# Antibody Fv replacements against a transthyretin-like protein

The target was a transthyretin-like family protein from Cylicocyclus nassatus.

Target sequence, whose residues carry no prefix: MLYFVLFTALIVSAGSHKITVKGKFHCGKSSNATVFMELSEKDVFVEDLLNWKLVSANGEFEIHGEDDEYFSIQPYLRIRHNCNEEQMEQFYDFGRRKGEEVVDMGDIELQREYQ

Starting Fv, with heavy (H:) and light (L:) chains each numbered sequentially: VH: EVQLLESGGGLVQPGGSLRLSCAVSGITVSDSYMNWVRQAPGKGLEWIGIIRNDGNTYYATWAKGRFTISRDNSKNTVYLQMNSLRAEDTAVYYCARPERDSYVSGGLALWGQGTLVTVSS VL: DIQMTQSPSSVSASVGDRVTITCQSSPSSSKVIYSWYQQKPGKAPKLLIYEAITLQSGVPSRFSGSGSGTDFTLTISSLQPEDFATYYCGGDDRSRRTATFGGGTKVEIK

The predicted pose of the binder on its target:
């Protein structure tokens, strides 16, 4: 008795993974600064861009990403902004994720607390 | 200070081959994302391809099969092998890289002076 | 490969004018990160703006980037005589690990 499992070669994306990241940025009342958002996932040796977006530094944001991986994705969000009139960069690692996930980051203060 | 220096340009007949070099100083080439870009006389910029820090290469669709990027870590040098050259390949060829070796830095901050390749009978 | 459509192809302006150059990427499904370059005759390109909005070190603050979706803009808020040059947008398709340049915009000072 011989079993052939030849049909799995035609199913490329059984492990599609989706992530939505949302929250709200705060940069003080008078700021009109812009946030560069980059949603990426870690591969073993390289990083893949899932999505990117420009949003207001005062307002709600939502960024969606999707990738086809064998087991899971390791998503992270990088933001860059000049909320304090100085270029700043922040990283948020969401760990390993599978299937469809929503991450609510809540309220994010962009002003430097330590002046 | 990081410097990029292209060499190996010159006159070549149609159908010929040529290898360009990009000598890198001030950084280790195996830690870098190294790009090749060309510009035909009086024309715009045209991206050719990249060799990433992991050694993987990626190319513009028009360059695949004719152009190959490689590197020699012991010489701190990146190469562009060009085969089956045509008149439309006449251009100044630049090597270029981002200022930082971070994946997320984007933008080609550092350029060599370029080397001219002329494909003519 | 993505395509970068840059406009206008040329502009003639006076010192002090506001100059706007646009760049569109296609197809719209591509995840493209934008950069802007200046090139003067006989010289290699110079990076002005990377990651859509970030000013490269040493670039005057009269240069700025903006945009959304597939439409991006380089603005020179007050044109100076040294800004005579050709400008290119660059698109980095990080999901396919390739890049493309726009066709260029020649800025001439009256």
């Amino acid at each position: 008795m011989l079993y052939f499992v030849l049909f799995t070669a035609l199913i490329v994306s059984a492990g599609s993974h989706k992530i939505t990241v949302k929250g709200k940025f705060h940069c003080g009342k008078s700021s009109n600064a812009t946030v560069f958002m980059e949603l990426s996932e870690k591969d073993v040796f390289v990083e893949d861009l899932l999505n990117w977006k420009l949003v207001s530094a005062n307002g709600e944001f939502e960024i969606h990403g999707e990738d086809d991986e064998y087991f899971s994705i390791q998503p992270y969000l990088r933001i860059r902004h000049n909320c304090n009139e100085e270029q700043m960069e922040q990283f948020y690692d969401f760990g390993r994720r599978k299937g469809e996930e929503v991450v609510d980051m809540g309220d994010i203060e962009l002003q430097r607390e330590y002046q | 200070e990081v410097q990029l220096l292209e060499s190996g340009g010159g006159l070549v007949q149609p159908g010929g081959s040529l290898r360009l070099s990009c000598a890198v100083s001030g950084i280790t080439v195996s830690d870098s994302y190294m790009n090749w870009v060309r510009q035909a006389p009086g024309k715009g910029l045209e991206w050719i391809g990249i060799i990433r820090n992991d050694g993987n290469t990626y190319y513009a669709t028009w360059a695949k099969g004719r152009f190959t990027i490689s590197r020699d870590n012991s010489k701190n040098t990146v190469y562009l092998q060009m085969n089956s050259l045509r008149a439309e390949d006449t251009a100044v060829y630049y090597c270029a890289r981002p200022e930082r070796d971070s994946y997320v830095s984007g933008g080609l901050a550092l350029w060599g002076q370029g080397t001219l390749v002329t494909v003519s009978s | 490969d993505i395509q970068m459509t840059q406009s206008p192809s040329s502009v003639s302006a006076s010192v002090g004018d506001r100059v706007t150059i646009t760049c569109q990427s296609s197809p719209s499904s591509s995840k493209v990160i934008y950069s802007w370059y200046q090139q003067k005759p006989g010289k290699a390109p110079k990076l002005l703006i990377y990651e859509a909005i970030t000013l490269q070190s040493g670039v005057p603050s009269r240069f700025s980037g903006s945009g959304s979706g597939t439409d991006f803009t380089l603005t020179i808020s007050s044109l100076q005589p040294e800004d005579f040059a050709t400008y290119y947008c660059g698109g980095d398709d990080r999901s396919r690990r390739t890049a493309t340049f726009g066709g260029g915009t020649k800025v001439e000072i009256k």

All structures and effects described here came from modelling and remain unverified by experiment.

## H:Phe54, L:Gln31 and L:Pro97

Carrying phenylalanine in place of H:Asp54, glutamine in place of L:Lys31 and proline in place of L:Arg97, the binder formed a weaker predicted interaction than the starting design, which remained the template. H:Asp54 in CDR-H2 had rested on Val46, L:Lys31 in CDR-L1 had packed against Leu50 and hydrogen-bonded to its backbone, and L:Arg97 in CDR-L3 had paired with Asp48. The mutant could not be placed reliably, but losing both positive side chains may have loosened this region.

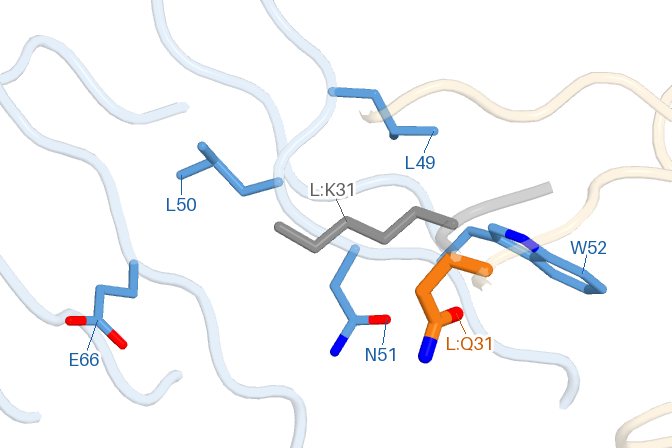
Glutamine in place of L:Lys31 near Leu49, Leu50 and Trp52, with the old side chain gray, the new one orange and target residues blue. Only one of the repeated predictions is pictured each time, with dashes for its possible hydrogen bonds; the text goes by what most predictions agree on, which may be fewer bonds.

## L:Arg31 and L:Val53

As a result of arginine in place of L:Lys31 and valine in place of L:Ile53, predicted affinity was lost. No dependable pose emerged. Arginine kept the charge but may have fitted Leu50 poorly, while the shorter valine may have thinned the packing of CDR-L2 on Thr34 and Leu54.

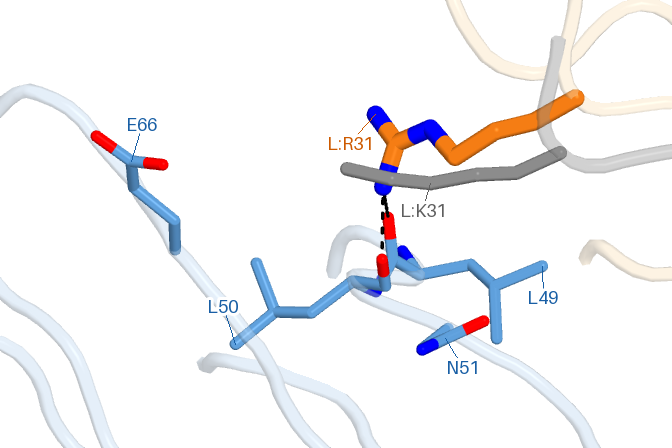
Arginine in place of L:Lys31, with Leu49, Leu50 and Asn51.

## H:Leu54, L:Gln31 and L:Ile97

Computed affinity following leucine in place of H:Asp54, glutamine in place of L:Lys31 and isoleucine in place of L:Arg97 decreased relative to the template. The binding mode was uncertain. As in the first mutant, the Asp48 salt bridge could no longer form, and different hydrophobic residues did not compensate.

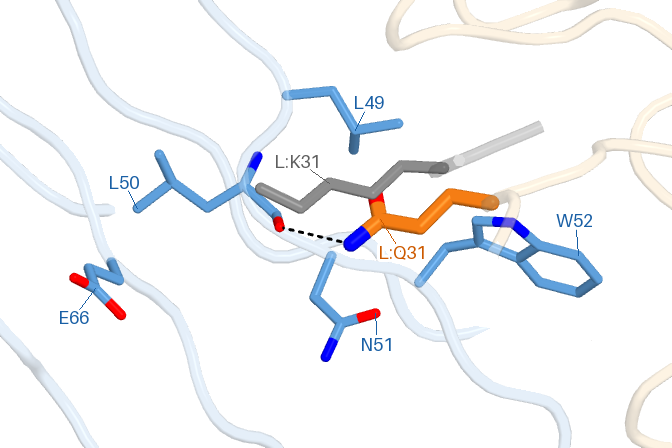
Glutamine in place of L:Lys31, with Leu50, Asn51 and Trp52.

## H:Phe103, L:Phe33 and L:Ser53

In silico, phenylalanine in place of H:Tyr103, phenylalanine in place of L:Ile33 and serine in place of L:Ile53 lowered affinity. H:Tyr103 in CDR-H3 had lain against Glu47, and L:Ile33 in CDR-L1 against Phe36 and Trp52. A ring may have crowded those aromatics, and serine offered Leu54 little nonpolar surface, though no reliable pose supported either explanation.

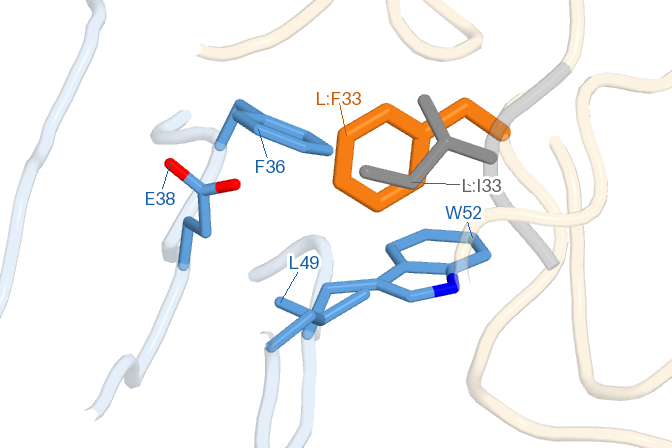
Phenylalanine in place of L:Ile33, with Phe36, Leu49 and Trp52.

## H:Tyr52 and L:Tyr53

With tyrosine in place of both H:Arg52 and L:Ile53, the binder appeared in the model to bind less tightly and had no settled position. H:Arg52 in CDR-H2 had only grazed Val46. L:Ile53 had now been made smaller, polar and larger in losing mutants, suggesting a close fit against Thr34 and Leu54, although it never changed alone.

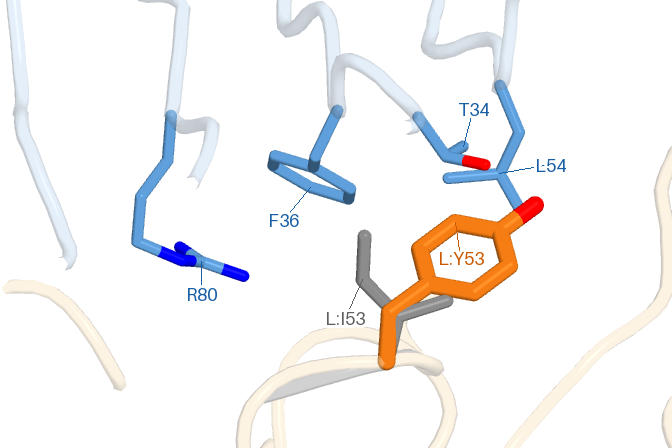
Tyrosine in place of L:Ile53, laid onto the template's pose, with Thr34, Phe36 and Leu54.

## H:Trp103 and L:Leu34

Carrying tryptophan in place of H:Tyr103 and leucine in place of L:Tyr34, the binder was predicted to interact more weakly than the template. The indole may have been too bulky beside Glu47. L:Tyr34 in CDR-L1 had only brushed Trp52, and with the mutant's placement unresolved, the contacts explained little.

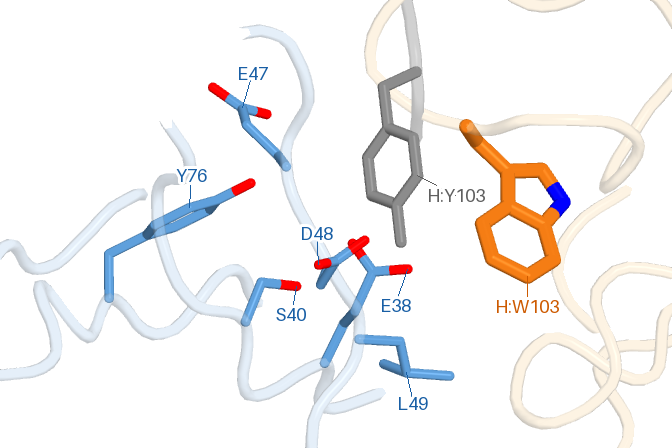
Tryptophan in place of H:Tyr103, with Glu38, Glu47 and Tyr76.

## L:Val33 and L:Trp54

As a result of valine in place of L:Ile33 and tryptophan in place of L:Thr54, predicted affinity was gained, and this mutant became the template. L:Val33 kept Trp52 but released Phe36. In CDR-L2, threonine had packed on Arg80 and Gln87, whereas tryptophan also covered Phe36, His81 and Asn82. Its broad ring, well suited to aromatic and arginine neighbours, plausibly contributed.

Elsewhere, L:Ser30 gained a backbone hydrogen bond with Trp52, L:Lys31 reached Leu49, and L:Tyr50 hydrogen-bonded to Gln87.

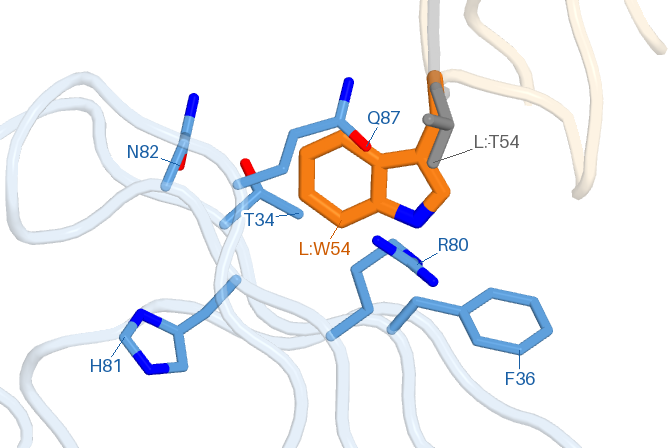
Tryptophan in place of L:Thr54, with Phe36, Arg80, His81, Asn82 and Gln87.

## H:His100 and L:Lys51

Modelled affinity following histidine in place of H:Arg100 and lysine in place of L:Glu51 fell sharply against the template, and no credible pose remained. L:Glu51 in CDR-L2 had packed on Phe36 and formed salt bridges with Arg78 and Arg80. Reversing its charge probably outweighed any relief of its repulsion with Glu38, or of that between H:Arg100 in CDR-H3 and Arg80.

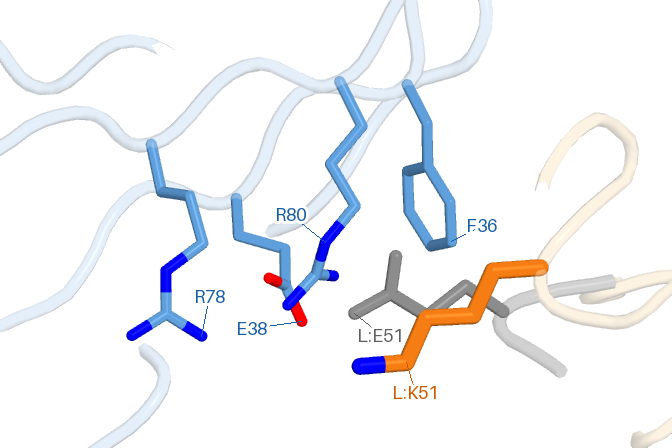
Lysine in place of L:Glu51, with Glu38, Arg78 and Arg80.

## H:Thr102, L:Met55 and L:Pro94

In silico, threonine in place of H:Ser102, methionine in place of L:Leu55 and proline in place of L:Arg94 left affinity about unchanged, and the template was kept. Proline in CDR-L3 retained Leu49 but gave up the Glu38 salt bridge. L:Met55 in CDR-L2 made a backbone hydrogen bond with Gln87, while H:Thr102 in CDR-H3 only skimmed the target.

H:Arg52 gained Val46 and Asp48, and H:Asn53 bonded to the Phe45 backbone, perhaps offsetting contacts lost by L:Ser30 and L:Lys31.

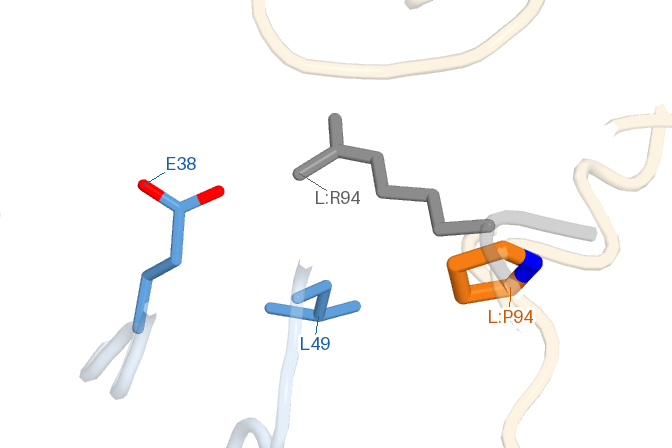
Proline in place of L:Arg94, with Glu38 and Leu49.

## L:Phe31 and L:Asp51

With phenylalanine in place of L:Lys31 and aspartate in place of L:Glu51, the binder was predicted to bind far less tightly and could not be positioned with confidence. A rigid ring replaced the flexible chain lying on Leu49 and Leu50, and the acid facing Arg78 and Arg80 was shortened. Either could have been responsible.

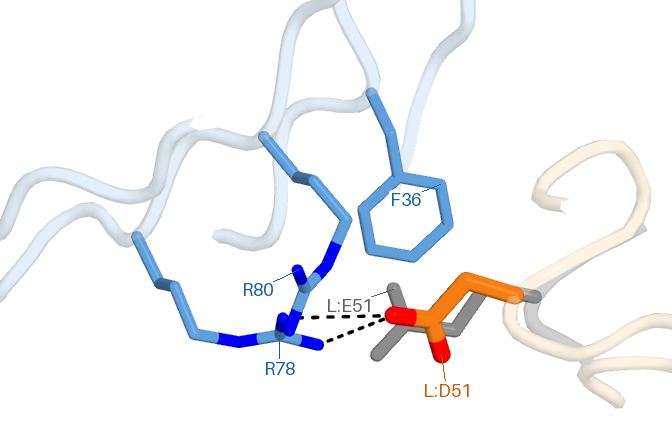
Aspartate in place of L:Glu51, with Phe36, Arg78 and Arg80.

## H:Phe103, L:Ser33 and L:Lys34

Carrying phenylalanine in place of H:Tyr103, serine in place of L:Val33 and lysine in place of L:Tyr34, the binder formed a much weaker modelled interaction, of uncertain geometry. H:Tyr103 had been only marginally engaged in this template, but both light-chain residues had packed on Trp52. Putting polar and charged groups against that indole was the likelier cause.

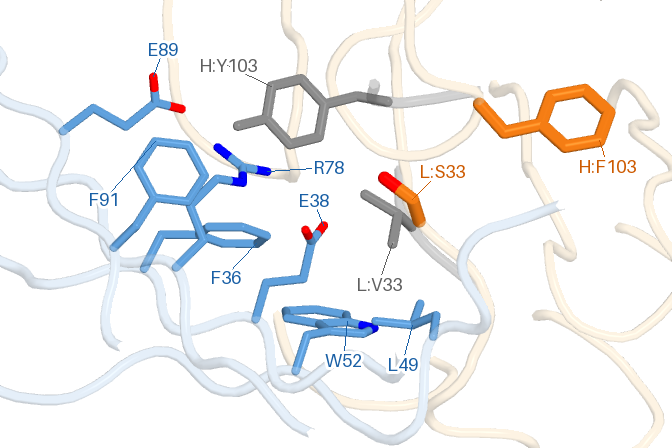
Phenylalanine in place of H:Tyr103 and serine in place of L:Val33, with Phe36, Trp52, Arg78 and Phe91.

## H:Thr102 and L:Lys30

As a result of threonine in place of H:Ser102 and lysine in place of L:Ser30, predicted affinity was essentially neither gained nor lost, so the template stood. Neither residue at H:102 held a steady contact. In CDR-L1, lysine traded the backbone hydrogen bond with Trp52 for packing on Asn51, and L:Val33 picked up Phe36, apparently an even exchange.

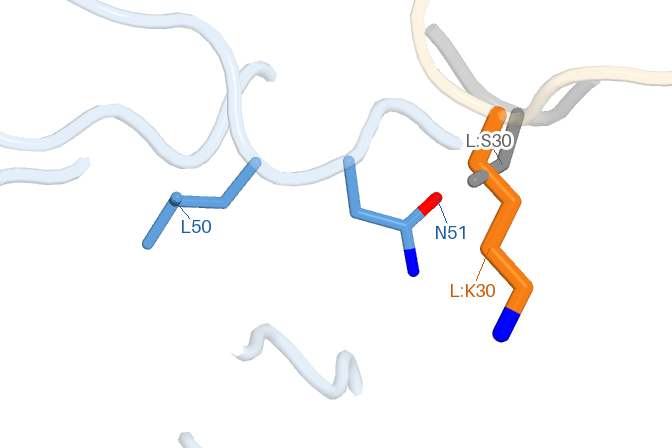
Lysine in place of L:Ser30, with Leu50 and Asn51.

## L:Ala33 and L:Ile55

Computed affinity following alanine in place of L:Val33 and isoleucine in place of L:Leu55 dropped far below that of the template, leaving no trustworthy pose. L:Leu55 had scarcely met Gln87, whereas L:Val33 had packed on Trp52. Like serine, alanine was probably too small there, although an effect of isoleucine on the loop could not be excluded.

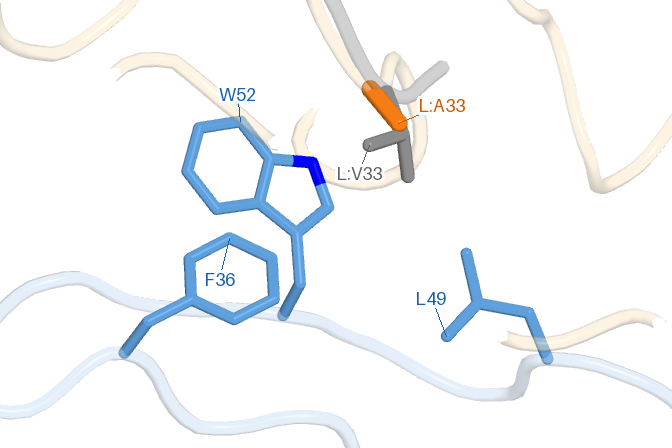
Alanine in place of L:Val33, with Phe36, Leu49 and Trp52.

## L:Glu50 and L:Asp51

In silico, glutamate in place of L:Tyr50 and aspartate in place of L:Glu51 raised affinity greatly, giving a new template. The framework tyrosine had packed on Arg80 and hydrogen-bonded to Gln87; glutamate instead formed a salt bridge with Arg80. L:Asp51 kept Phe36 and the bridges to Arg78 and Arg80, so adjacent acids now met the basic patch.

L:Val33 and L:Ile53 gained Phe36 and L:Ala52 gained Leu54, while L:Trp54 left Phe36, His81 and Asn82. Since L:Asp51 was accommodated here, its earlier loss probably reflected L:Phe31 or the absence of L:Glu50.

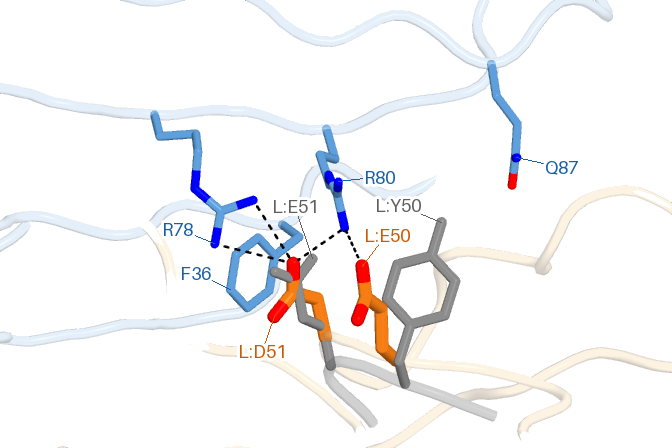
Glutamate in place of L:Tyr50 and aspartate in place of L:Glu51, with Phe36, Arg78, Arg80 and Gln87.

## H:Asp102, H:Thr103 and L:Met55

With aspartate in place of H:Ser102, threonine in place of H:Tyr103 and methionine in place of L:Leu55, the binder appeared computationally to bind about as tightly, and the template was retained. Threonine gave up the tyrosine's packing on Glu47 and Phe91, while H:102 still only grazed Glu47. Methionine kept the backbone hydrogen bond with Gln87 and added packing there, possibly compensating.

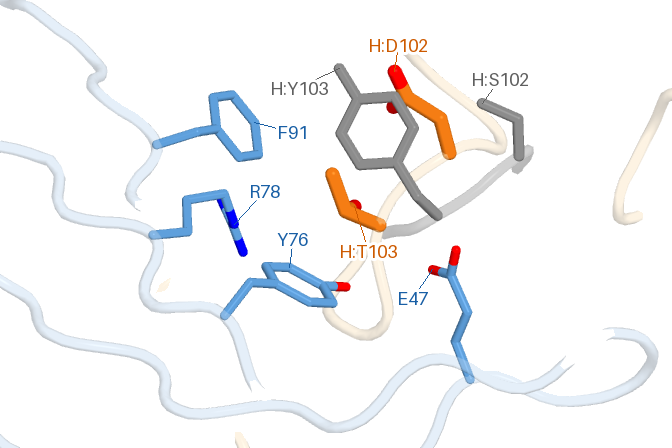
Aspartate in place of H:Ser102 and threonine in place of H:Tyr103, with Glu47, Tyr76 and Phe91.

## H:Ala54 and L:Asp30

Carrying alanine in place of H:Asp54 and aspartate in place of L:Ser30, the binder roughly matched the template in predicted strength and did not replace it. Alanine lost only a faint contact with Val46. Aspartate packed on Asn51 and made a backbone hydrogen bond with Trp52, where serine had been loosely engaged, but these additions brought no evident benefit.

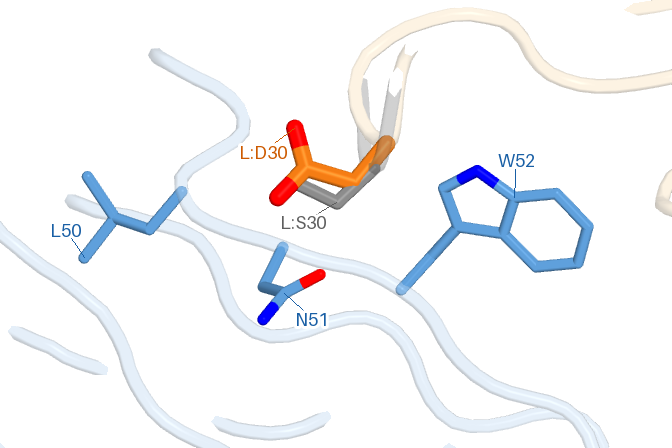
Aspartate in place of L:Ser30, with Leu50, Asn51 and Trp52.

## H:His103, L:Asn30 and L:Leu33

As a result of histidine in place of H:Tyr103, asparagine in place of L:Ser30 and leucine in place of L:Val33, predicted affinity was gained, and the replacements were kept. Histidine, a compact polar ring, retained Phe91, packed on and hydrogen-bonded to Tyr76, and made a backbone hydrogen bond with Glu47. Asparagine packed on and hydrogen-bonded to Asn51. Leucine added Leu49 to Phe36 and Trp52, apparently filling that hydrophobic patch better.

H:Ser105 also bonded to Arg78, while Glu38 lost both its salt bridge with L:Arg94 and its unfavorable proximity to L:Asp51. No single replacement could be credited.

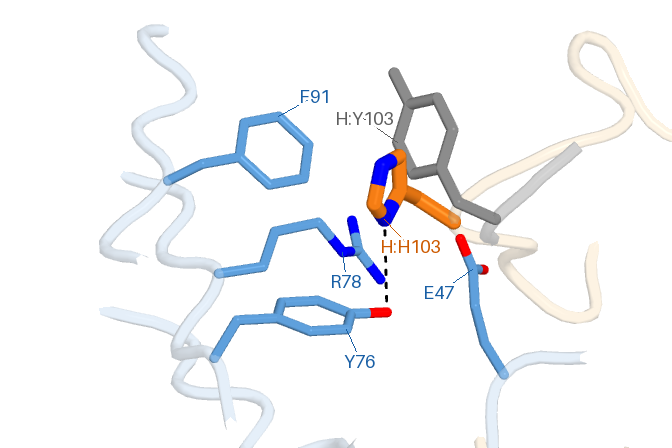
Histidine in place of H:Tyr103, with Glu47, Tyr76, Arg78 and Phe91.

## The resulting design

This last mutant was the best overall, with a confidently modelled interface and a predicted affinity far above that of the starting design. It carried H:His103, L:Asn30, L:Leu33, L:Glu50, L:Asp51 and L:Trp54.

Final sequence: VH: EVQLLESGGGLVQPGGSLRLSCAVSGITVSDSYMNWVRQAPGKGLEWIGIIRNDGNTYYATWAKGRFTISRDNSKNTVYLQMNSLRAEDTAVYYCARPERDSHVSGGLALWGQGTLVTVSS VL: DIQMTQSPSSVSASVGDRVTITCQSSPSSNKVLYSWYQQKPGKAPKLLIEDAIWLQSGVPSRFSGSGSGTDFTLTISSLQPEDFATYYCGGDDRSRRTATFGGGTKVEIK

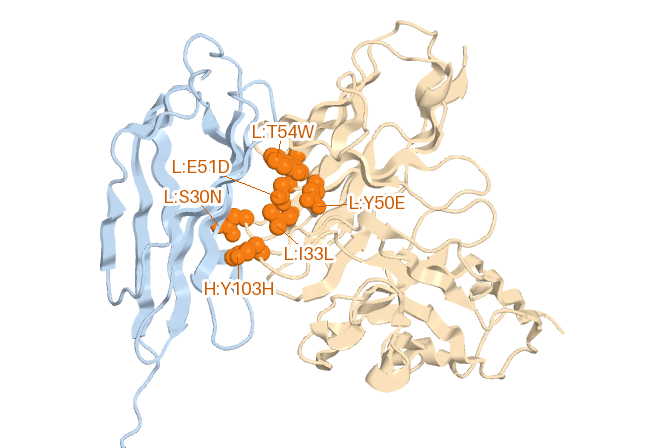
The whole final complex, target pale blue and binder pale orange, with side chains that differ from the start as orange spheres.

## What the target wanted from a binder

The predictions favored a mainly light-chain interface across the target's strands. The hydrophobic patch of Phe36, Leu49, Trp52 and Leu54 suited a medium aliphatic residue at L:33, supported by L:Tyr34, L:Ala52, L:Ile53, L:Phe72 and the backbone of L:Val32. Arg78 and Arg80 suited acids at L:50 and L:51, with tryptophan at L:54 covering Arg80, Gln87 and Met88.

Around these patches, the best model kept L:Lys31 on Leu49 and Leu50 and L:Arg97 on Asp48, and placed hydrogen-bonding side chains at H:103 and L:30, facing Tyr76 and Asn51. H:102 and L:30 tolerated variety, and the Glu38 salt bridge appeared dispensable.

The predictions disfavored positive charge at L:51, very small or aromatic residues at L:33, and every replacement tried for L:Lys31, L:Tyr34, L:Ile53 and L:Arg97. Because replacements always came in combination, each of these preferences remained an inference.